# A nanobody against a DUF1905 domain

A tryptophan on a surface loop is the most distinctive residue of this site on a DUF1905 domain-containing protein from the Patescibacteria group. Nearby lie strands bearing methionines and lysines, and a second loop tryptophan. The binder is a 113-residue nanobody. All structures are computer models, and every effect on binding is predicted from them rather than measured.

Target sequence: MKRDFSFTGIAQQFPGSGGWVYVAVPKKFTKDLKQQRRAWGMYPITAHIGTTSWKTKLMMKKGGDFFVALKTTIRNREKIAIGDQVAVSFKLE

Starting nanobody: DVQLVESGGGLVQPGGSLRLSCAASESDSDILYWAWYRQGPGEQRELVAVIMIDGNTNYADSVKGRFTISRDNAKNMVYLLMSNLRPEDTAVYYCNRDDSPPWGQGTQVTVSS

The two are predicted to dock like this:
Amino acid sequence: MKRDFSFTGIAQQFPGSGGWVYVAVPKKFTKDLKQQRRAWGMYPITAHIGTTSWKTKLMMKKGGDFFVALKTTIRNREKIAIGDQVAVSFKLE
Amino acid sequence: DVQLVESGGGLVQPGGSLRLSCAASESDSDILYWAWYRQGPGEQRELVAVIMIDGNTNYADSVKGRFTISRDNAKNMVYLLMSNLRPEDTAVYYCNRDDSPPWGQGTQVTVSS
């Protein structure tokens, strides 16, 4: 089963939520990720952007696709602004 | 620094309802999900309900259809509406964020006929 994923996406902010920033996981990975089910629909991952790696959880949006949330500390360290194109990789744990 | 305070527990008859509240002393935009856990006498703490940053929710099978988790982001509040309560729901209930410290003292729910 594929455990390593890499893509580029646009840093976006959830409307009305209090400012969470995320990058959507490309839909082409959705089938593979769903085949590797995790308890409670939260997938522990190690994510990587630029020089920074951090432990987080891959989460499914309403509608069935996945996203990687970008912590404020990560965005500050890597100087990511909303609208930026971001190269993201992650490994399923 | 941040404190979590659970409230709303009490003694209730089977079939009854309670609404638990969880107040956080400050917001944190890096929190991915909020959750309610419970720990019964002699039991391990178990996850009961989860609400994620996009509002998506999940529940333990034992409480589906009876419990509803919700949050009020503006007030830094998370709630658990419990209905049709059963004796096996007796436990100390804890709220938590991202399954990480801090943990509050919890609020006792006792369902007794």

Numbering runs sequentially along each chain and follows no antibody scheme. At the start, the binder's CDR1 loop meets target W20, K71 and T72, while CDR2 reaches from target F14 to W40. Both loops contact the central strands around target M42 and M59. All substitutions are in the binder, and each design is built on and compared with the best design so far.

## The central methionines and flanking tryptophans

Design 1 introduces M52E/I53L in CDR2. Binder M52 rests on target M42 and M59, and I53 lies against target F14, W20 and F67. The predicted verdict is greatly reduced binding. No reliable bound arrangement emerges. A carboxylate between two methionines is a plausible cause, although the reshaped side chain at 53 may contribute.

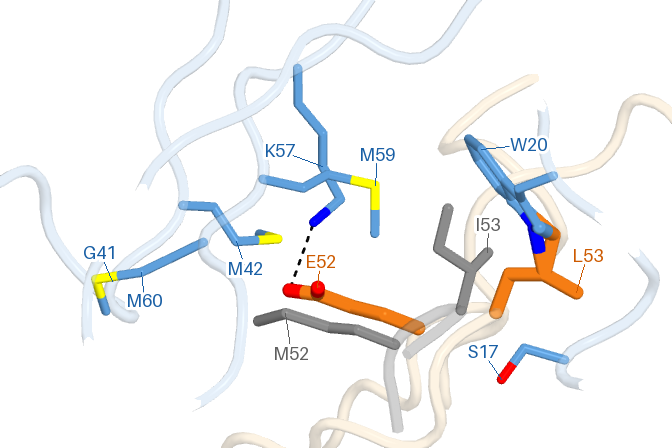
M52E/I53L near target W20, M42 and M59, with old side chains in gray, new ones in orange and target residues in blue. Throughout, dashed lines are the polar contacts of just the one model drawn; the text goes by what most predictions agree on, which may be fewer bonds.

Design 2 carries S29T/I31V/L32Y/N58V. Binder S29 and I31 form backbone hydrogen bonds with target W20, and S29 also bonds to T72. Binder L32 touches target W20 and M59, while N58 lies against target W40 and bonds to its backbone. This variant is predicted to bind worse. Its placement is uncertain, and the loss cannot be assigned among the four substitutions.

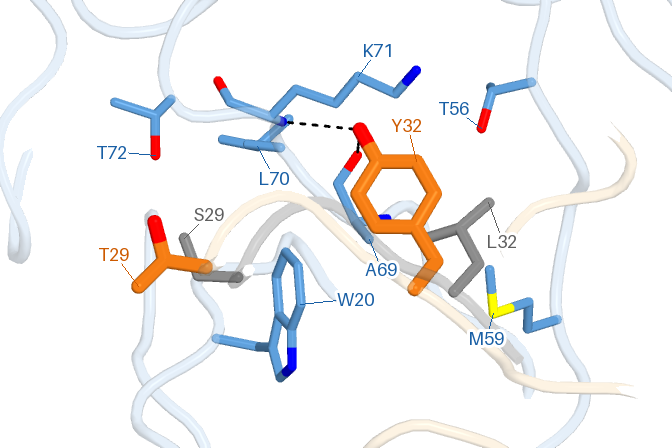
S29T and L32Y near target W20, M59 and T72.

Design 3 combines M52L/N58F, replacing the methionine on target M42 and M59 and the asparagine bonded to target W40. The computed outcome is a large improvement, and this becomes the best design so far. L52 keeps both methionine contacts, and F58 spreads over target W40, G41 and M60. Binder I53 gains target M59 and D54 gains F67, while the hydrogen bonds from binder D30 to target T72 and from Y33 to K57 disappear. Broader nonpolar contact appears to outweigh the lost bonds, though neither substitution is tested alone here.

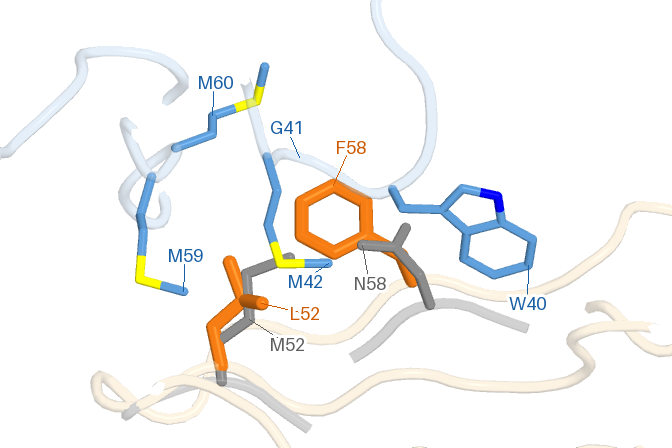
M52L/N58F with target W40, G41, M42, M59 and M60.

## The CDR2 turn and CDR1

Design 4 makes D54N in the CDR2 turn, where the aspartate touches target F14 and F67. The predicted effect on binding is null, and the substitution is not retained. N54 keeps both contacts and adds a hydrogen bond to the backbone of target M60. That bond may only repay the cost of taking the amide out of water.

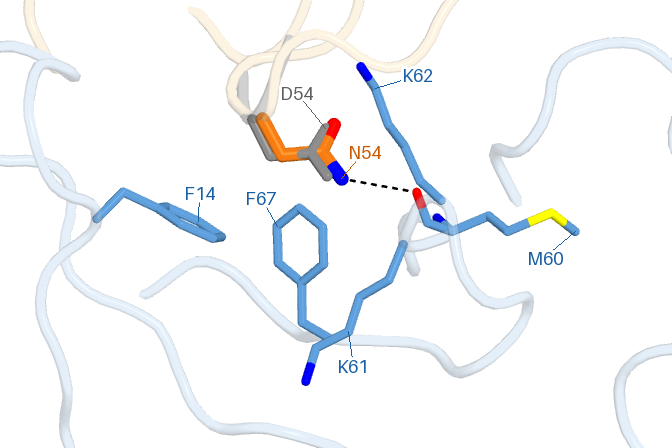
D54N with target F14, M60 and F67.

Design 5 makes Y33F, removing the hydroxyl from a CDR1 ring that lies on target M42 and K57. The binder should engage the target about as avidly as the best design so far, which stays in place. F33 makes the same contacts. The hydroxyl is probably dispensable because its bond to target K57 is already absent.

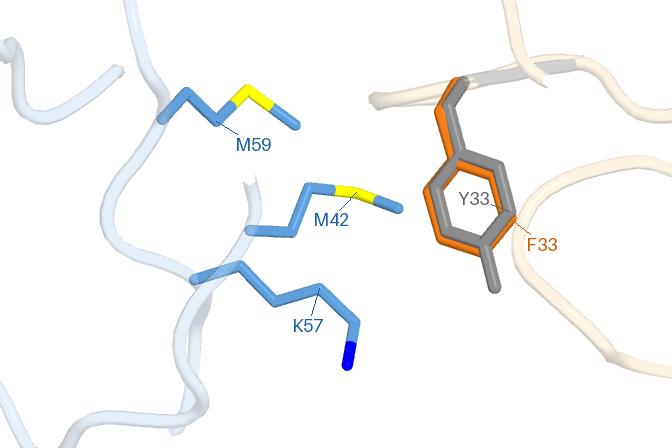
Y33F with target M42, K57 and M59.

Design 6 makes I31F, at a CDR1 residue that meets target W20 through a backbone hydrogen bond. Predicted binding stays level, and the substitution is set aside. F31 keeps the bond, but its ring finds no steady partner, which would explain the lack of effect.

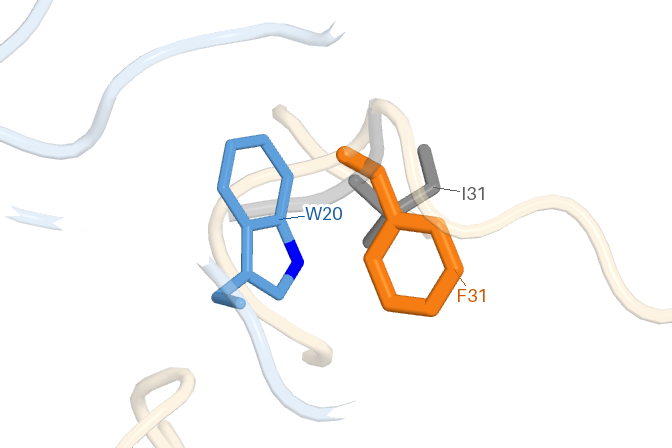
I31F beside target W20.

Design 7 joins those three substitutions with a proline, giving S29P/I31F/Y33F/D54N. Binder S29 by now only grazes target W20, I31 bonds to W20, Y33 lies on M42 and K57, and D54 meets F14 and F67. The modelled verdict is improved binding, and all four are carried forward. P29 also makes little contact, but F31 now rests against target W20. F33 and N54 behave as they do singly, and binder D30 regains its hold on target T72. Proline may stiffen CDR1 in a useful shape, but the gain could equally require the combination.

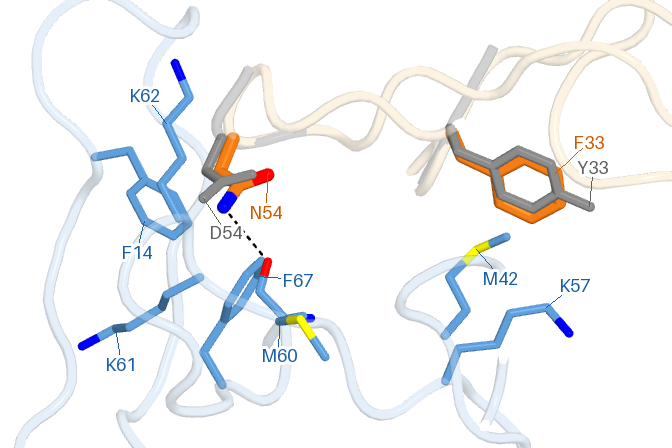
Y33F and D54N with target F14, M42, K57, M60 and F67.

## The loops over the target's strands

Design 8 carries P29T/L32Y/F58T/Y59F. Binder L32 sits on target K57 and M59, and F58 covers W40, G41 and M60. Binder P29 and Y59 only brush target W20 and W40, respectively. This variant is expected to bind far worse. The model yields no dependable complex. Losing the ring at 58 and crowding position 32 are both possible causes.

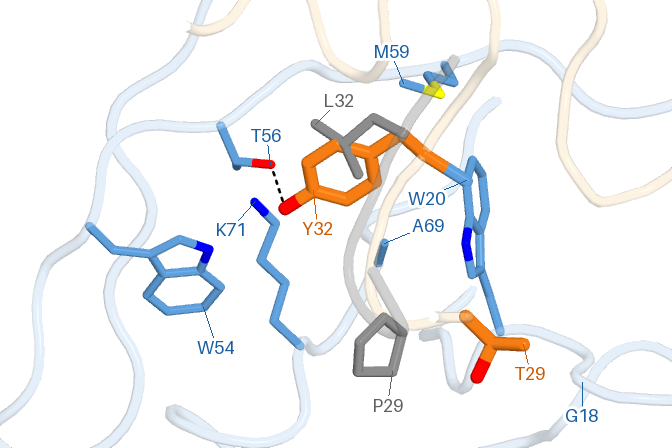
P29T and L32Y near target W20, M59 and K71.

Design 9 alters CDR2 with I53F/N54R/F58L/Y59L. Binder I53 contacts target W20, M59 and F67, and N54 touches F14 and F67 while bonding to M60. Binder F58 spans target W40, G41 and M60, with Y59 at the fringe of W40. The predicted outcome is a large loss. The binder shifts: F53 meets target F14 and W20, R54 has no stable partner, L58 reaches only W40, and L59 remains peripheral. Binder L52 leaves both methionines, and F31 no longer rests on W20. New contacts, including a salt bridge from binder D28 to target K71, apparently cannot replace the central packing.

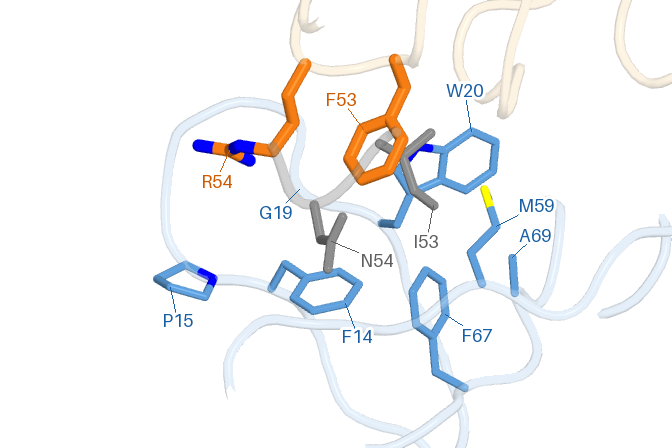
I53F and N54R near target F14, W20, M59 and F67.

Design 10 makes F31Y/L32F in CDR1. Binder F31 bonds to and rests against target W20, and L32 contacts K57 and M59. The computed effect on binding is strongly unfavorable. No trustworthy placement is found. All three designs with a ring at 32 fare poorly, suggesting limited room there, but each also carries other substitutions.

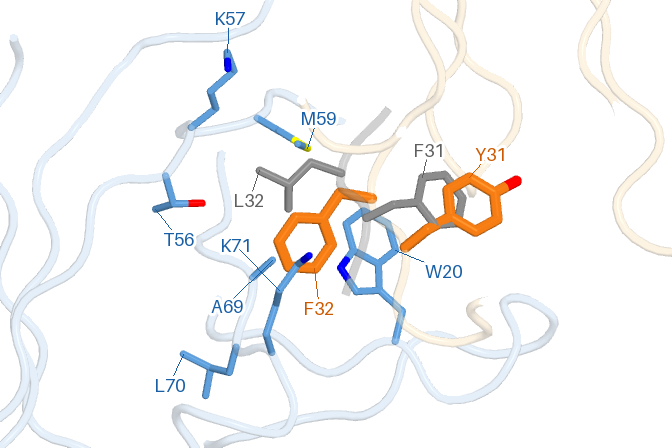
F31Y/L32F near target W20, K57 and M59.

## CDR2 from K62 to W40

Design 11 makes G55E, at a CDR2 glycine that scarcely reaches target K62. The binder should engage the target more avidly than the best design so far, and it takes that place. E55 remains in marginal contact with K62, while binder framework residue R71 gains contact with target W20. Attraction to the lysine-rich surface or a small adjustment of the loop could be responsible, but the local contacts do not explain the gain.

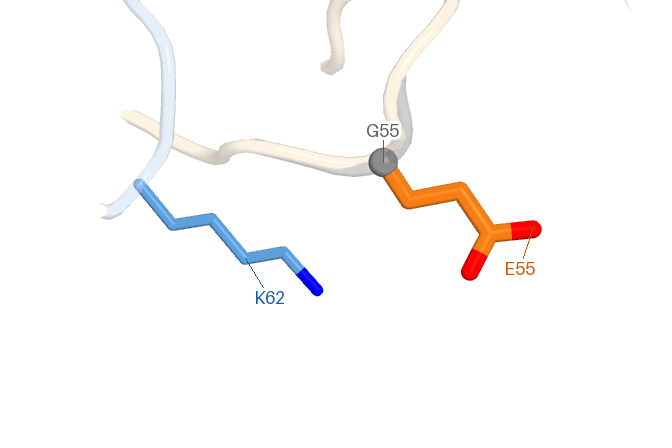
G55E near target K62.

Design 12 introduces L52Y/F58D, replacing the leucine on target M42 and M59 and the ring on W40, G41 and M60. Predicted binding drops sharply. The complex is not modelled with confidence. Tyrosine may be too bulky for the methionine patch, and aspartate offers little nonpolar surface to the tryptophan.

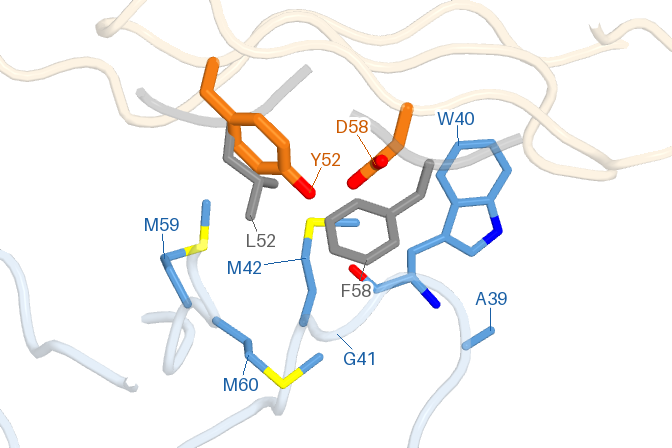
L52Y/F58D near target W40, M42, M59 and M60.

Design 13 carries L52F/N54I/N56K/Y59R. Binder L52 lies on the two methionines, and N54 touches target F14 and F67 and bonds to the M60 backbone. Binder N56 bonds to the backbone of target M60 and K61 and lies along K62, while Y59 skims W40. The predicted verdict is much weaker binding. No settled binding mode appears. The design removes two amides and adds positive charge facing a lysine-rich site, either of which could matter, as could the ring at 52.

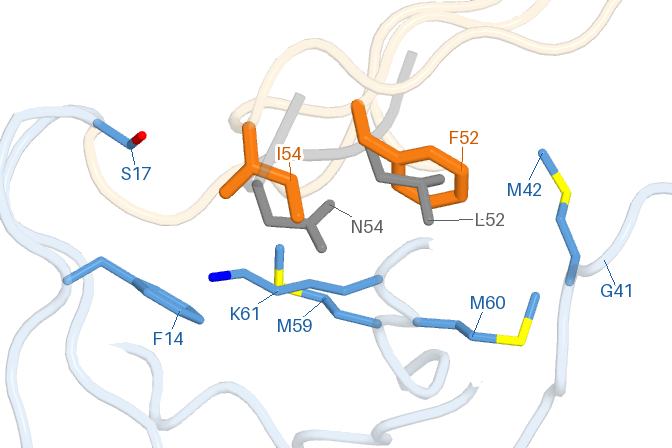
L52F and N54I near target F14, M42, M59 and M60.

## The W20 and W40 sides of the site

Design 14 makes F31L/F58N, removing the ring against target W20 and the ring across W40, G41 and M60. This variant is modelled to bind far worse. L31 keeps only the backbone bond, and N58 recovers its original contacts with W40 without reaching G41 or M60. Binder L32 trades target K57 for W20, V50 leaves M42, and P29 loses a backbone bond to W20 seen in the best design so far. Reduced coverage of both tryptophan regions is the likely reason.

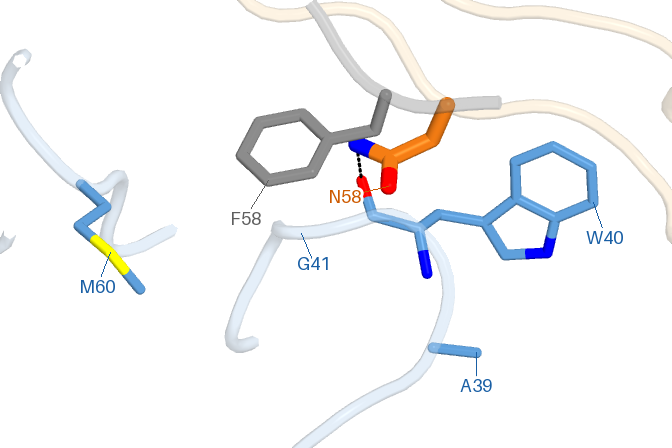
F58N with target W40, G41 and M60.

Design 15 makes D30I in CDR1. The aspartate lies against target K71 and T72 and hydrogen-bonds to both the side chain and backbone of T72. The computed outcome is a large loss. I30 merely grazes target W20. Binder F31 and R71 stop resting on W20, although L32 moves onto it, and V50 leaves target M42. Isoleucine can neither accept those bonds nor complement the lysine's charge, so this end of CDR1 probably loses its anchor.

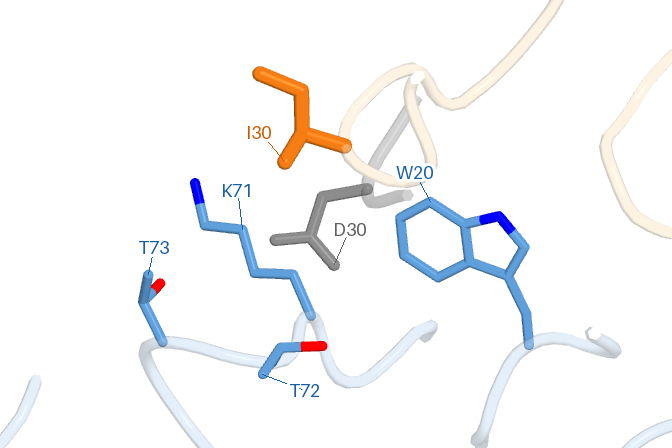
D30I near target W20, K71 and T72.

Design 16 carries V50T/I53L/N56S/F58T. Binder V50 contacts target W40 and M42, and I53 contacts W20, M59 and F67. Binder N56 bonds to the target backbone at M60 and K61, and F58 covers W40, G41 and M60. The predicted effect is strongly unfavorable. The binder's position is left unresolved. Two threonines plausibly strip nonpolar surface from around W40, though the other substitutions may share responsibility.

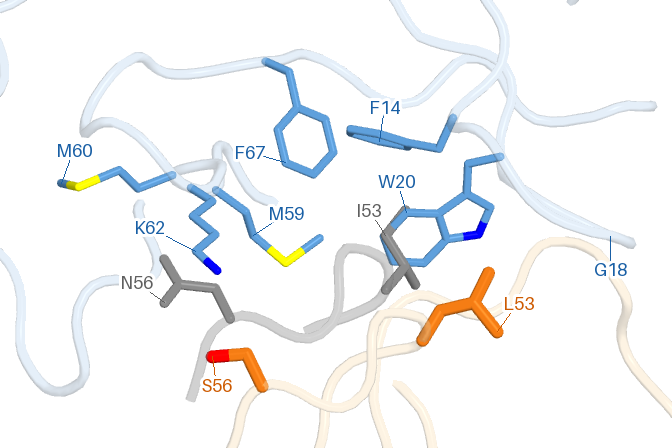
I53L and N56S near target W20, M59, M60 and F67.

Design 17 makes F58W alone, enlarging the ring that lies on target W40, G41 and M60. The binder should engage the target far less avidly than the best design so far. No convincing complex results. Aromatic character is evidently insufficient, and the larger indole may not fit where phenylalanine does.

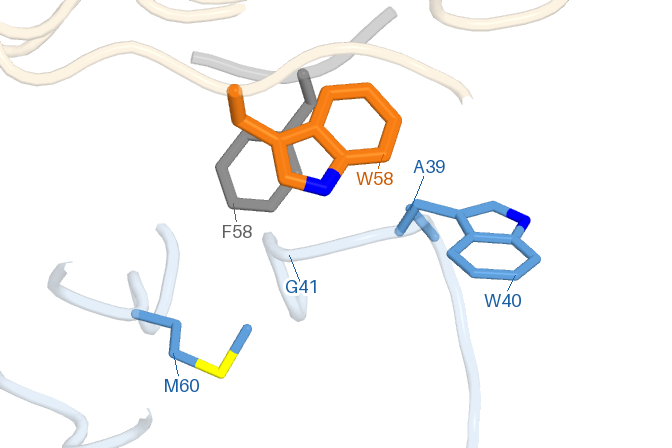
F58W near target W40, G41 and M60.

Design 18 introduces P29M/I53W/N56Y/F58Y. Binder P29 has its backbone bond to target W20, and I53 sits among W20, M59 and F67. Binder N56 follows target M60 through K62, and F58 lies across W40, G41 and M60. Predicted binding drops steeply. The model cannot place the binder reliably. All four side chains grow, so crowding is plausible, but no single cause can be identified.

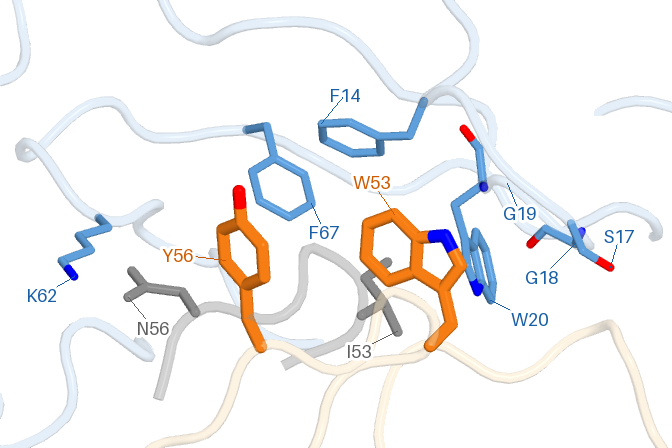
I53W and N56Y near target F14, W20, K62 and F67.

Design 19 makes F31L alone, at the residue that both bonds to and rests against target W20. The modelled verdict is reduced binding. L31 keeps the backbone bond but not the side-chain contact. Binder P29 loses its bond to target W20, D30 packs less against T72, and L32 leaves K57. The ring appears to help seat CDR1 in this setting, although it adds nothing in design 6. The loss is milder than in design 14, suggesting that F58N carries a cost of its own there.

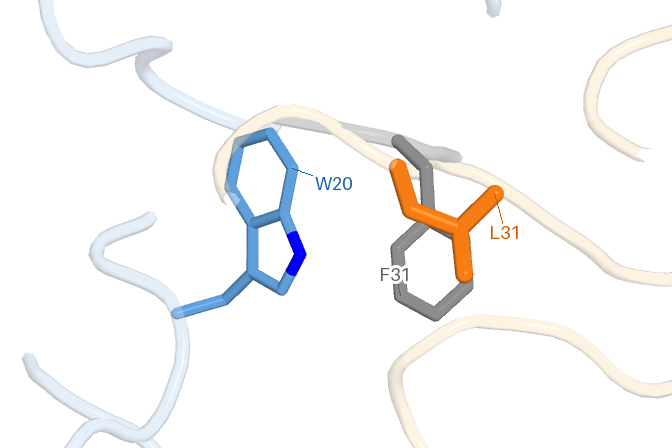
F31L beside target W20.

## The assembled interface

The best design overall is design 11, which carries S29P/I31F/Y33F/M52L/D54N/G55E/N58F. Its interface is modelled with confidence, and it is predicted to bind far better than the starting nanobody.

Final nanobody: DVQLVESGGGLVQPGGSLRLSCAASESDPDFLFWAWYRQGPGEQRELVAVILINENTFYADSVKGRFTISRDNAKNMVYLLMSNLRPEDTAVYYCNRDDSPPWGQGTQVTVSS

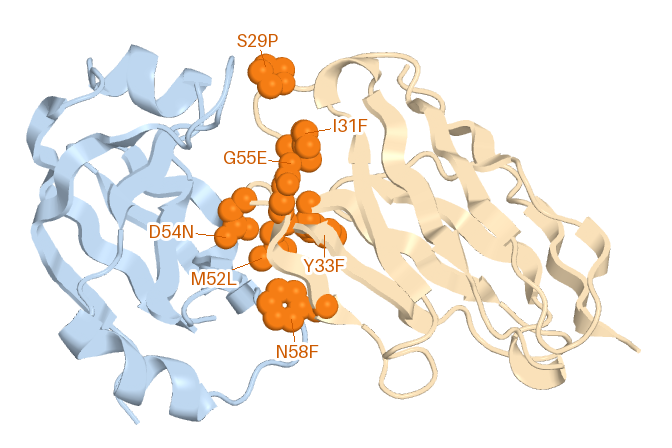
The final complex, with the target in pale blue, the binder in pale orange and side chains that differ from the start as orange spheres.

## What this target wants from a binder

The predictions favor a closely fitted nonpolar center. Binder L32, F33, V50, L52 and I53 together cover target M42, K57, M59 and F67, with tyrosine serving about as well at 33. Each target tryptophan is met by a phenylalanine. Binder F58 lies on W40 alongside L47 and V50, while F31, in the context of the final CDR1, lies on W20 alongside I53 and framework R71 and N73.

At the edges, the predictions favor polar side chains. Binder D30 engages target K71 and T72, and N54 and N56 bond to the target backbone at M60 and K61, although D54N alone is neutral. Glutamate at 55 is predicted to help for reasons that remain unclear, and proline at 29 is supported only in combination.

The clearest substitutions to avoid, each unfavorable alone in the models, are isoleucine at 30, tryptophan at 58 and, less severely, leucine at 31. Rings at 32, 52 or 53, charge at 52, small side chains at 58 and added positive charge in CDR2 also accompany predicted losses, but only in designs with several substitutions.